The target was an HMA domain-containing protein from Bacteria; the sequence shown may be one domain of a longer protein. HMA domains are best known for binding metal ions, often through a pair of nearby cysteines.

Target sequence: MAEITFLVEGIVCTGCAMDMENIMLEMDGVEEATVNFKDGIFSITYDPGEIEVKNIIKKVKNLGFKTKIFTEQS

The site lay along one helix (T14 to E26), the strand segments E31 to E32 and A33 to N36, and nearby loops. It was rich in acid, with E21, E26, E31, E32, D47 and E50, but it also offered greasy or neutral surface at M18, L25 and F37, and a positive charge at K38. The binder was a 75-residue minibinder that met this site with two helices.

Starting binder sequence: SRKERKEILRQFKEKWYARAKKAFEKYGFTMDEEAEAYEKADREEKKVKSIKEVESAARDAARNIVRDILARRAQ

In silico complex, binder last:
């Protein structure tokens, strides 16, 4: 399993956070998705044998929030 | 199974939030209080081991977490 973490600006809605997490969980190869309000971080745990990280990055950017990649771990 | 675990996580989030949202609106939770409830629910979510338990676990988590936050307001 690998993990990629994004800095996310302007998370003001817990319903929005849950929607983001569920959208990512629908992707084959994504195992966990967690918004951390304390740190302003969106963390995705995924199987790199099942999904390429570029597809995760593209999906996150399409969610409509300002995001930057914070870390990539494998 | 990894597929079952993902379904547990997804269903818990949806079922928990559907109940908690009503309380957030009814009692006028601040963003800090909503965030606290969300973080506590995440911990409860990870304890669920079976899809059969998701509905009751989400219901109990929503009731208990909201009650605890409201009790702290009264202090």
């Amino acid at each position: 399993m690998a993990e990629i973490t994004f800095l996310v600006e302007g998370i003001v809605c817990t319903g929005c956070a849950m929607d983001m997490e569920n959208i990512m969980l629908e992707m084959d190869g994504v195992e966990e998705a967690t918004v951390n309000f304390k740190d302003g971080i969106f963390s995705i745990t995924y199987d790199p044998g099942e999904i390429e990280v570029k597809n995760i990055i593209k999906k996150v950017k399409n969610l409509g929030f300002k995001t930057k990649i914070f870390t990539e771990q494998s | 199974s990894r597929k079952e675990r993902k379904e547990i996580l997804r269903q818990f989030k949806e079922k928990w939030y559907a109940r908690a949202k009503k309380a957030f609106e009814k009692y006028g939770f601040t963003m800090d209080e909503e965030a606290e409830a969300y973080e506590k629910a995440d911990r409860e979510e990870k304890k669920v081991k079976s899809i059969k338990e998701v509905e009751s676990a989400a219901r109990d988590a929503a009731r208990n977490i909201v009650r605890d936050i409201l009790a702290r307001r009264a202090q």

In the starting model, binder helix 1 placed R2, R5, K6 and K13 among the target's acids and Y17 against T14, G15 and M18. Binder helix 2 brought M31, E34, A35 and Y38 to the region around V12, T14 and F37. Every structure and every binding outcome below was computed, so read each effect as a forecast from models, not a measurement.

## Step 1: R10L/E14H

Both substitutions fell on binder helix 1. In the parent sequence, R10 made slight contact with target N22 and L25, and E14 did the same with M18 and N22. With R10L/E14H installed, the molecule was predicted to prove a far inferior binder, so the parent sequence stayed unchanged. The model gave no trustworthy placement for either new side chain, so contacts could not explain the result. One possibility is that losing arginine's positive charge hurt beside so acidic a surface.

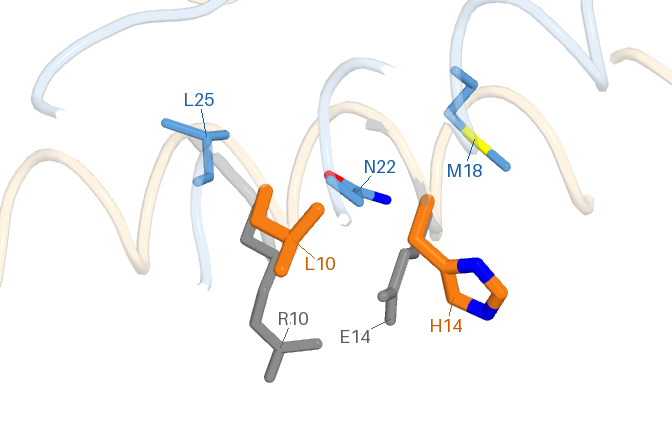
R10L/E14H laid onto the earlier design's pose, with the old side chains in gray, the new ones in orange and target residues M18, N22 and L25 in blue. Here and below, any dashes link polar atoms that lie close in one sampled model; some don't hold up in repeat predictions, and the text doesn't count them.

## Step 2: L9K/A35Q/D42H

L9, on binder helix 1, lay against target E32. On helix 2, A35 rested on F37, and D42 only grazed T34. The L9K/A35Q/D42H mutant was expected to bind the target more avidly than the parent sequence, and all three substitutions were carried forward. K9 formed a salt bridge with E32 and reached L25. Q35 packed along N36, F37 and K38, and its side chain hydrogen-bonded to the backbone of F37 and K38. H42 hydrogen-bonded to E21. Some older contacts were lost, including R5's salt bridge with E32. The likely reason for the gain is that polar and positive groups suited this acidic, polar surface better, though the three effects could not be separated.

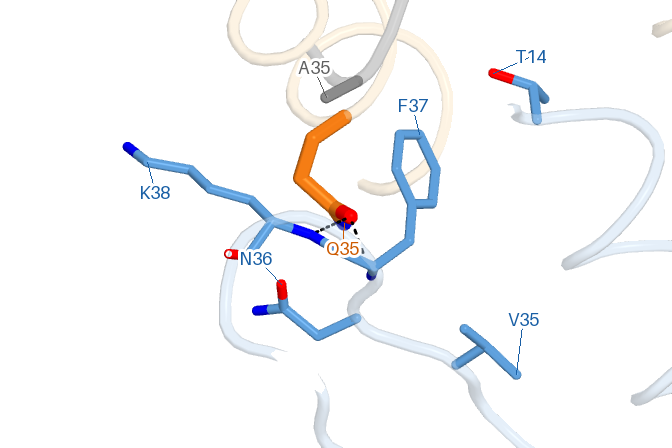
A35Q on binder helix 2, with target residues T14, V35, N36, F37 and K38.

## Step 3: K13R/E14R

Both positions sat mid-helix 1. K13 packed on target M18, paired with E21 and hydrogen-bonded to N22, while E14 packed on M18. Following K13R/E14R, this binder was predicted to bind the target more tightly, and both arginines joined the parent sequence. R13 kept E21, added a salt bridge with E32 and hydrogen-bonded to the backbone of A33. R14 made only light contact with M18, N22 and E26. Nearby, R10 now packed on L25. The inference is one of charge: a negative side chain gave way to a positive one near target acids, while R13 engaged two glutamates at once.

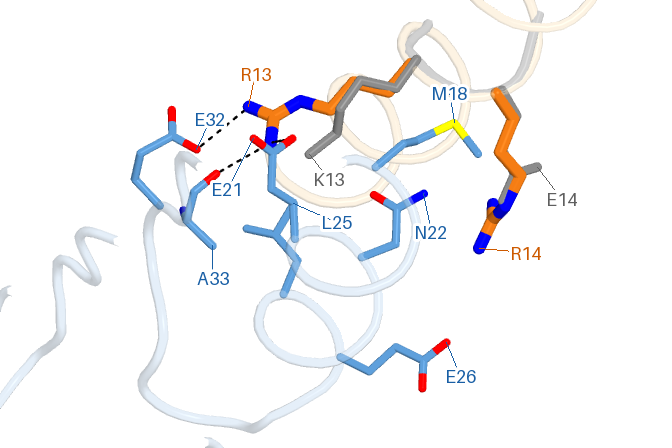
K13R/E14R on binder helix 1, with target residues M18, E21, N22, L25, E26, E32 and A33.

## Step 4: R10Y/F24S

R10 packed on target N22, L25 and E26, and F24, near the end of binder helix 1, packed on T14. R10Y/F24S and its consequence for complex formation with the target: a large predicted loss. The parent sequence was kept. Y10 still touched N22 and E26, and hydrogen-bonded to E26, but it no longer packed on L25. S24 had no steady target contact. Tyrosine lacks arginine's positive charge and serine lacks phenylalanine's aromatic bulk, so either change could have contributed.

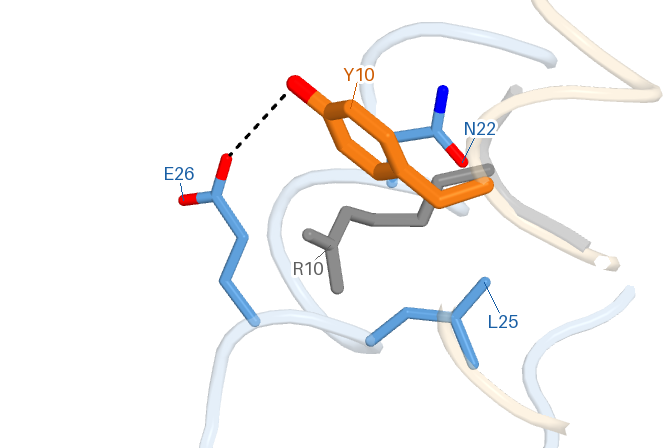
R10Y on binder helix 1, with target residues N22, L25 and E26.

## Step 5: W16F/Y38W

W16, on binder helix 1, barely met target T14. Y38, on helix 2, was far busier: it packed on T14, M18, E21 and F37, and hydrogen-bonded to E21 and to the backbone of M18. The binding outlook for W16F/Y38W was likely positive, by prediction, and both substitutions entered the parent sequence. F16 made no steady contact. W38 kept the same packing partners and the hydrogen bond to E21, but gave up the one to the M18 backbone. The listed contacts did not explain the gain, since several were lost and none added. Tryptophan's larger aromatic surface may have helped.

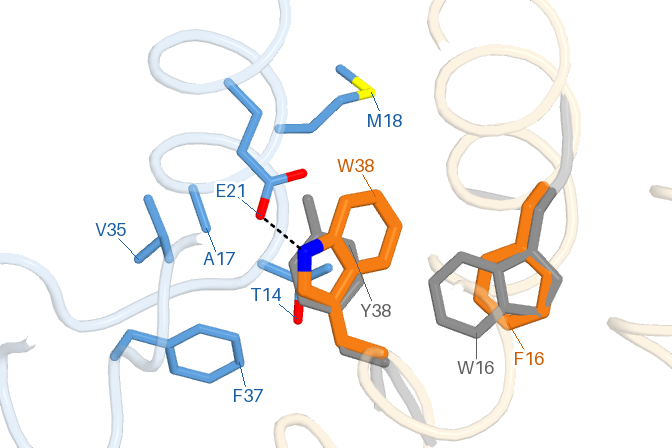
W16F/Y38W, with target residues T14, A17, M18, E21, V35 and F37.

## Step 6: R14K/E34A

R14 touched target M18 and N22 only lightly. E34, on binder helix 2, used its side chain to hydrogen-bond to both the side chain and the backbone of T14, and it packed on F37. The way I saw it, R14K/E34A was a predicted loss for binding, and the parent sequence stood. K14 kept the same light touches and the same charge. A34 still packed on F37 but had lost both hydrogen bonds to T14. That makes the loss of E34's polar group the likelier cause, although the pair was never split.

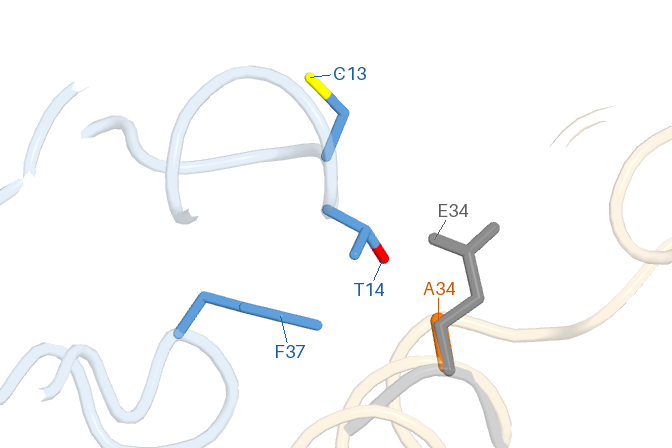
E34A on binder helix 2, with target residues C13, T14 and F37.

## Step 7: F24L/E34G

F24 packed on target T14, and E34 held its hydrogen bonds to T14 and its packing on F37. With F24L/E34G installed, the molecule was predicted to prove a far inferior binder, and neither substitution was kept. L24 still packed on T14, while G34 only brushed T14 and F37. W38 gained contact with A17, evidently without compensating. Glycine has no side chain to replace what glutamate did, which is a likely part of the loss, but the exchange of an aromatic residue for leucine could have added to it.

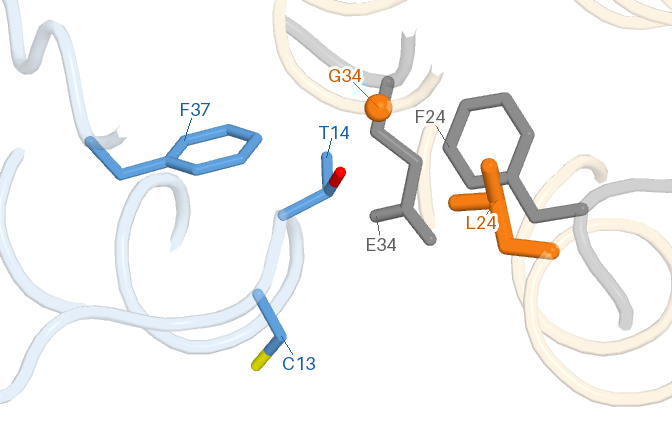
F24L/E34G, with target residues C13, T14 and F37.

## Step 8: R13V/E39D

R13 made salt bridges with target E21 and E32 and hydrogen-bonded to the backbone of A33. E39, on binder helix 2, only grazed N36. The R13V/E39D mutant was expected to bind the target much less avidly than the parent sequence, which was retained. V13 had only faint contact with M18 and N22, and D39 had no steady contact at all. Valine is uncharged and could not pair with the two glutamates, a probable reason for the drop.

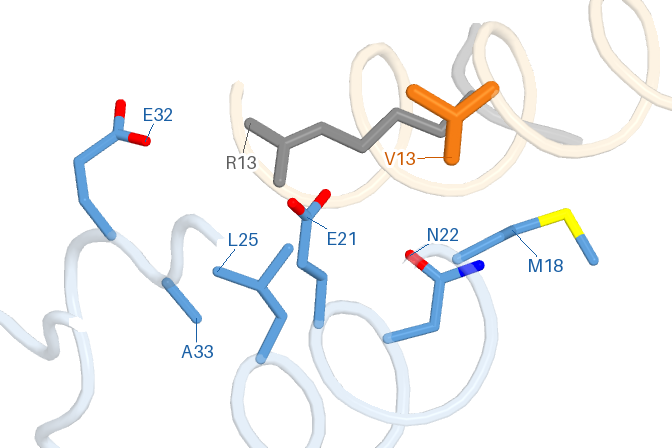
R13V on binder helix 1, with target residues M18, E21, N22, L25, E32 and A33.

## Step 9: K9N/H42Y

K9 packed on target L25 and E32, formed a salt bridge with E32 and hydrogen-bonded to the backbone of E31. H42, on binder helix 2, hydrogen-bonded to E21. Following K9N/H42Y, this binder was predicted to bind the target much less tightly, so the parent sequence did not change. N9 had no steady contact. Y42 kept the bond to E21 and also packed on T34. Elsewhere, R2 lost its salt bridge with D47 and F24 its packing on T14. The likeliest cause is that asparagine, shorter and uncharged, could not replace the lysine.

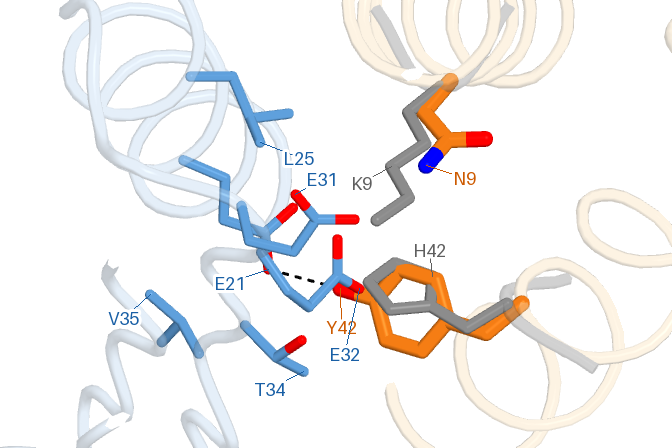
K9N/H42Y, with target residues E21, L25, E31, E32, T34 and V35.

## Step 10: E34R/Q35Y

These neighbors sat on binder helix 2. E34 hydrogen-bonded to target T14 and packed on F37; Q35 packed on N36, F37 and K38 and hydrogen-bonded to the backbone of the last two. E34R/Q35Y and its consequence for complex formation with the target: a predicted loss. Both were dropped. R34 barely reached T14. Y35 moved its contacts to T14, F37 and the backbone of V12, leaving N36 and K38. The likely reason is that the polar contacts of E34 and Q35 were not matched by the new ones.

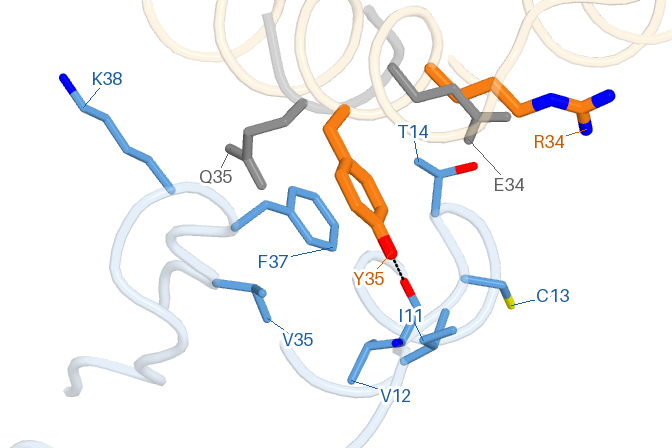
E34R/Q35Y on binder helix 2, with target residues I11, V12, C13, T14, V35, F37 and K38.

## Step 11: R2Y/K9A/R13Y

All three positions carried positive charge on binder helix 1. R2 formed salt bridges with target E31, D47 and E50, K9 with E32, and R13 with E21 and E32. The binding outlook for R2Y/K9A/R13Y was likely strongly negative, by prediction, and the parent sequence remained. None of the new side chains was placed reliably, so no new contacts could be read. Removing three positive charges facing an acidic surface is a plausible reason.

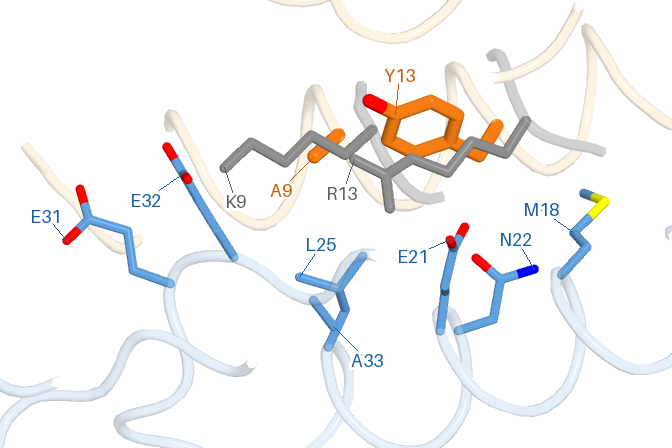
K9A/R13Y on binder helix 1, with target residues M18, E21, N22, L25, E31, E32 and A33.

## Step 12: D32Y/E34W

D32, early in binder helix 2, packed on target K38 and formed a salt bridge with it. E34 made its usual hydrogen bonds to T14 and packed on F37. The way I saw it, D32Y/E34W was a large predicted loss for binding, and it was set aside. Y32 still packed on K38, and W34 packed on T14 and F37. Y17 even gained hydrogen bonds to T14 and the G15 backbone, but F24 and W38 lost their packing on T14. Aromatic bulk seems to have been a poor trade for two acidic groups with polar or positive partners.

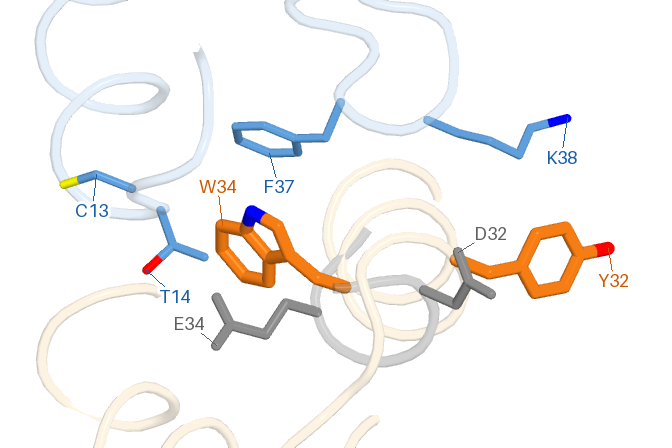
D32Y/E34W on binder helix 2, with target residues C13, T14, F37 and K38.

## Step 13: D32Q/Q35Y

D32 again paired with target K38, while Q35 lay along N36, F37 and K38 with its hydrogen bonds to the backbone. With D32Q/Q35Y installed, the molecule was predicted to prove an inferior binder, and the parent sequence was kept. Q32 had no steady contact. Y35 packed on T14 and F37 and hydrogen-bonded to the V12 backbone. Both substitutions gave up contact with K38; glutamine's lack of charge probably cost the salt bridge.

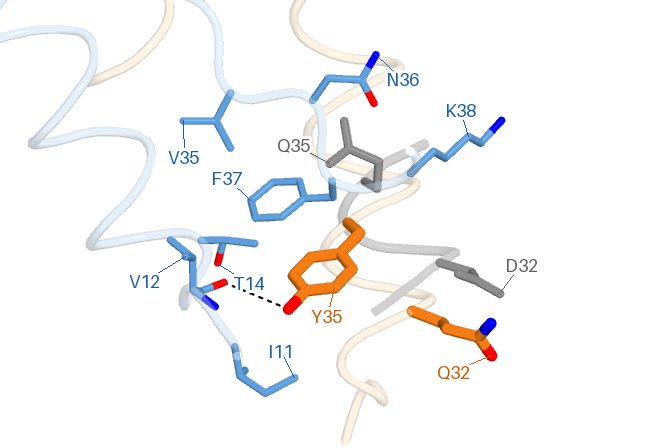
D32Q/Q35Y on binder helix 2, with target residues I11, V12, T14, V35, N36, F37 and K38.

## Step 14: R10H/E34N/Q35H

R10 packed on target N22, L25 and E26, and its side chain hydrogen-bonded to the L25 backbone, while its own backbone bonded to N22. E34 and Q35 held the contacts already described. The R10H/E34N/Q35H mutant was expected to bind the target less avidly than the parent sequence, and it was not carried forward. H10 kept the backbone bond to N22 and gained one to E26, but lost L25. N34 kept only a hydrogen bond to the T14 side chain. H35 kept its packing but exchanged its backbone bonds for one to N36. The shorter side chains at 10 and 34 may explain the thinner contacts.

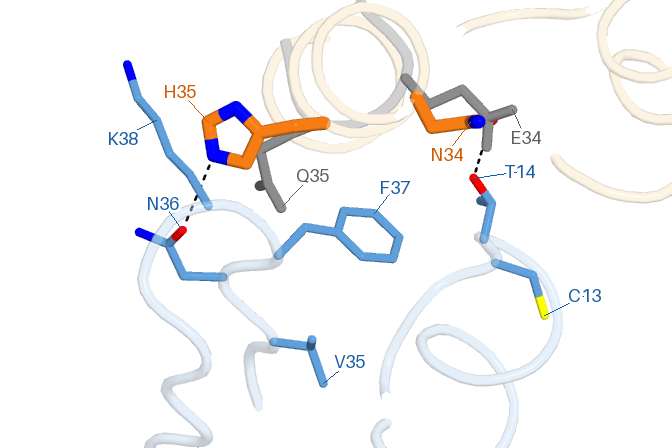
E34N/Q35H on binder helix 2, with target residues C13, T14, V35, N36, F37 and K38.

## Step 15: R2I/Y17R

R2 paired with target E31, D47 and E50, and Y17 packed on T14, G15 and M18. Following R2I/Y17R, this binder was predicted to bind the target much less tightly, and the parent sequence stayed. I2 only grazed E31. R17 packed on M18 and D19 and formed a salt bridge with D19. That new pairing did not offset the rest; isoleucine's lack of charge, which ended three salt bridges, is a probable contributor.

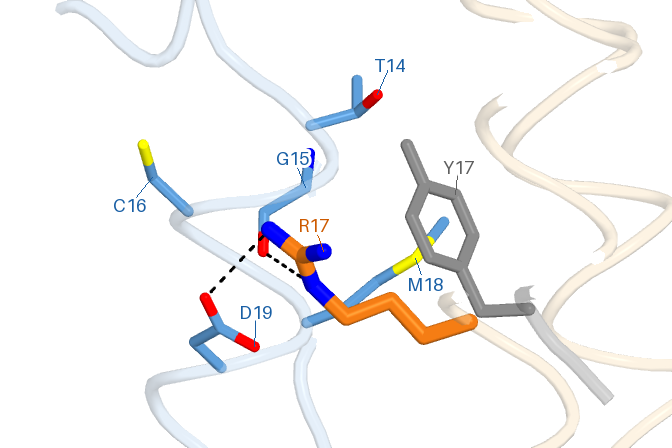
Y17R on binder helix 1, with target residues T14, G15, C16, M18 and D19.

## Step 16: R13N/D32Q

R13 bridged target E21 and E32, and D32 paired with K38. R13N/D32Q and its consequence for complex formation with the target: a predicted loss. Neither was adopted. N13 hydrogen-bonded to E21 and N22 but no longer reached E32 or A33, and Q32 had no steady contact. Both replacements were uncharged, so the lost salt bridges are the likely reason.

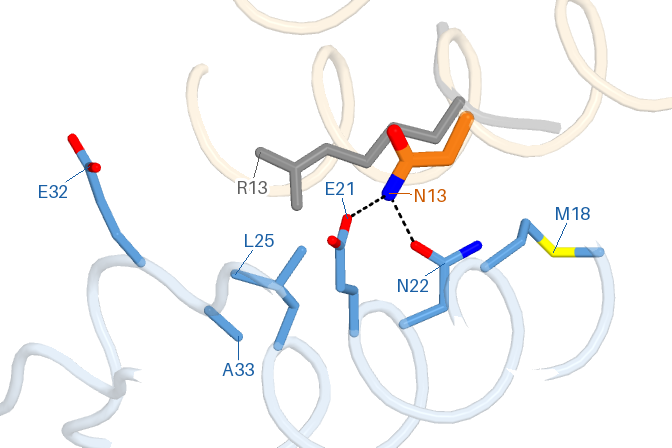
R13N on binder helix 1, with target residues M18, E21, N22, L25, E32 and A33.

## The final design

The best design overall was the parent sequence as it stood after step 5, carrying L9K, A35Q, D42H, K13R, E14R, W16F and Y38W. It was predicted to bind far better than the starting binder.

Final binder sequence: SRKERKEIKRQFRRKFYARAKKAFEKYGFTMDEEQEAWEKAHREEKKVKSIKEVESAARDAARNIVRDILARRAQ

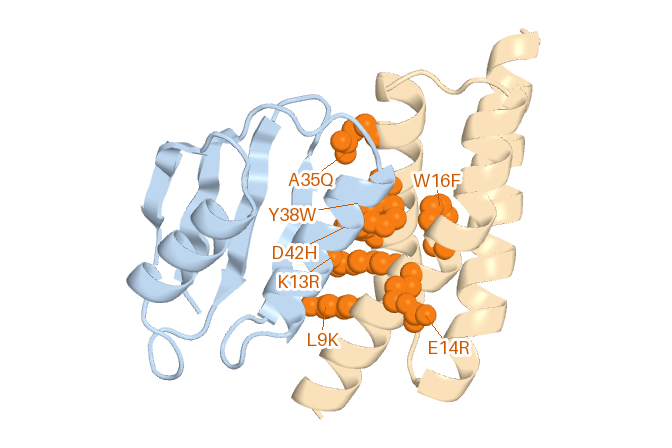
The whole final complex, with the target in pale blue, the binder in pale orange and the side chains that differ from the start as orange spheres.

## What this target wants from a binder

The predictions favored a positively charged face on binder helix 1, set against the target's acids. R2, K9 and R13 should stay long and positive: every uncharged replacement tried there came with a loss, though always alongside other substitutions. R10 followed the same pattern against leucine, tyrosine and histidine. Position 14 was less clear, since its contacts stayed light, but arginine was part of a gain.

Around T14 and M18, the models favored aromatic side chains: Y17, F24 and W38. Binder helix 2 needed a different chemistry, with an acid at D32 for K38, E34 for T14, and Q35 for the backbone of F37 and K38. Alanine, glycine, arginine, tryptophan and asparagine at 34 all accompanied losses, as did tyrosine and histidine at 35. H42 suited E21, and the tyrosine tried there failed only in company with K9N, so its own effect is unknown.

What to avoid, on these predictions, is neutralizing the charged positions, or trading E34 or Q35 for bulk. A new contact alone was no guarantee: several losing variants gained one. Because no substitution was tested alone, each of these preferences is best checked singly.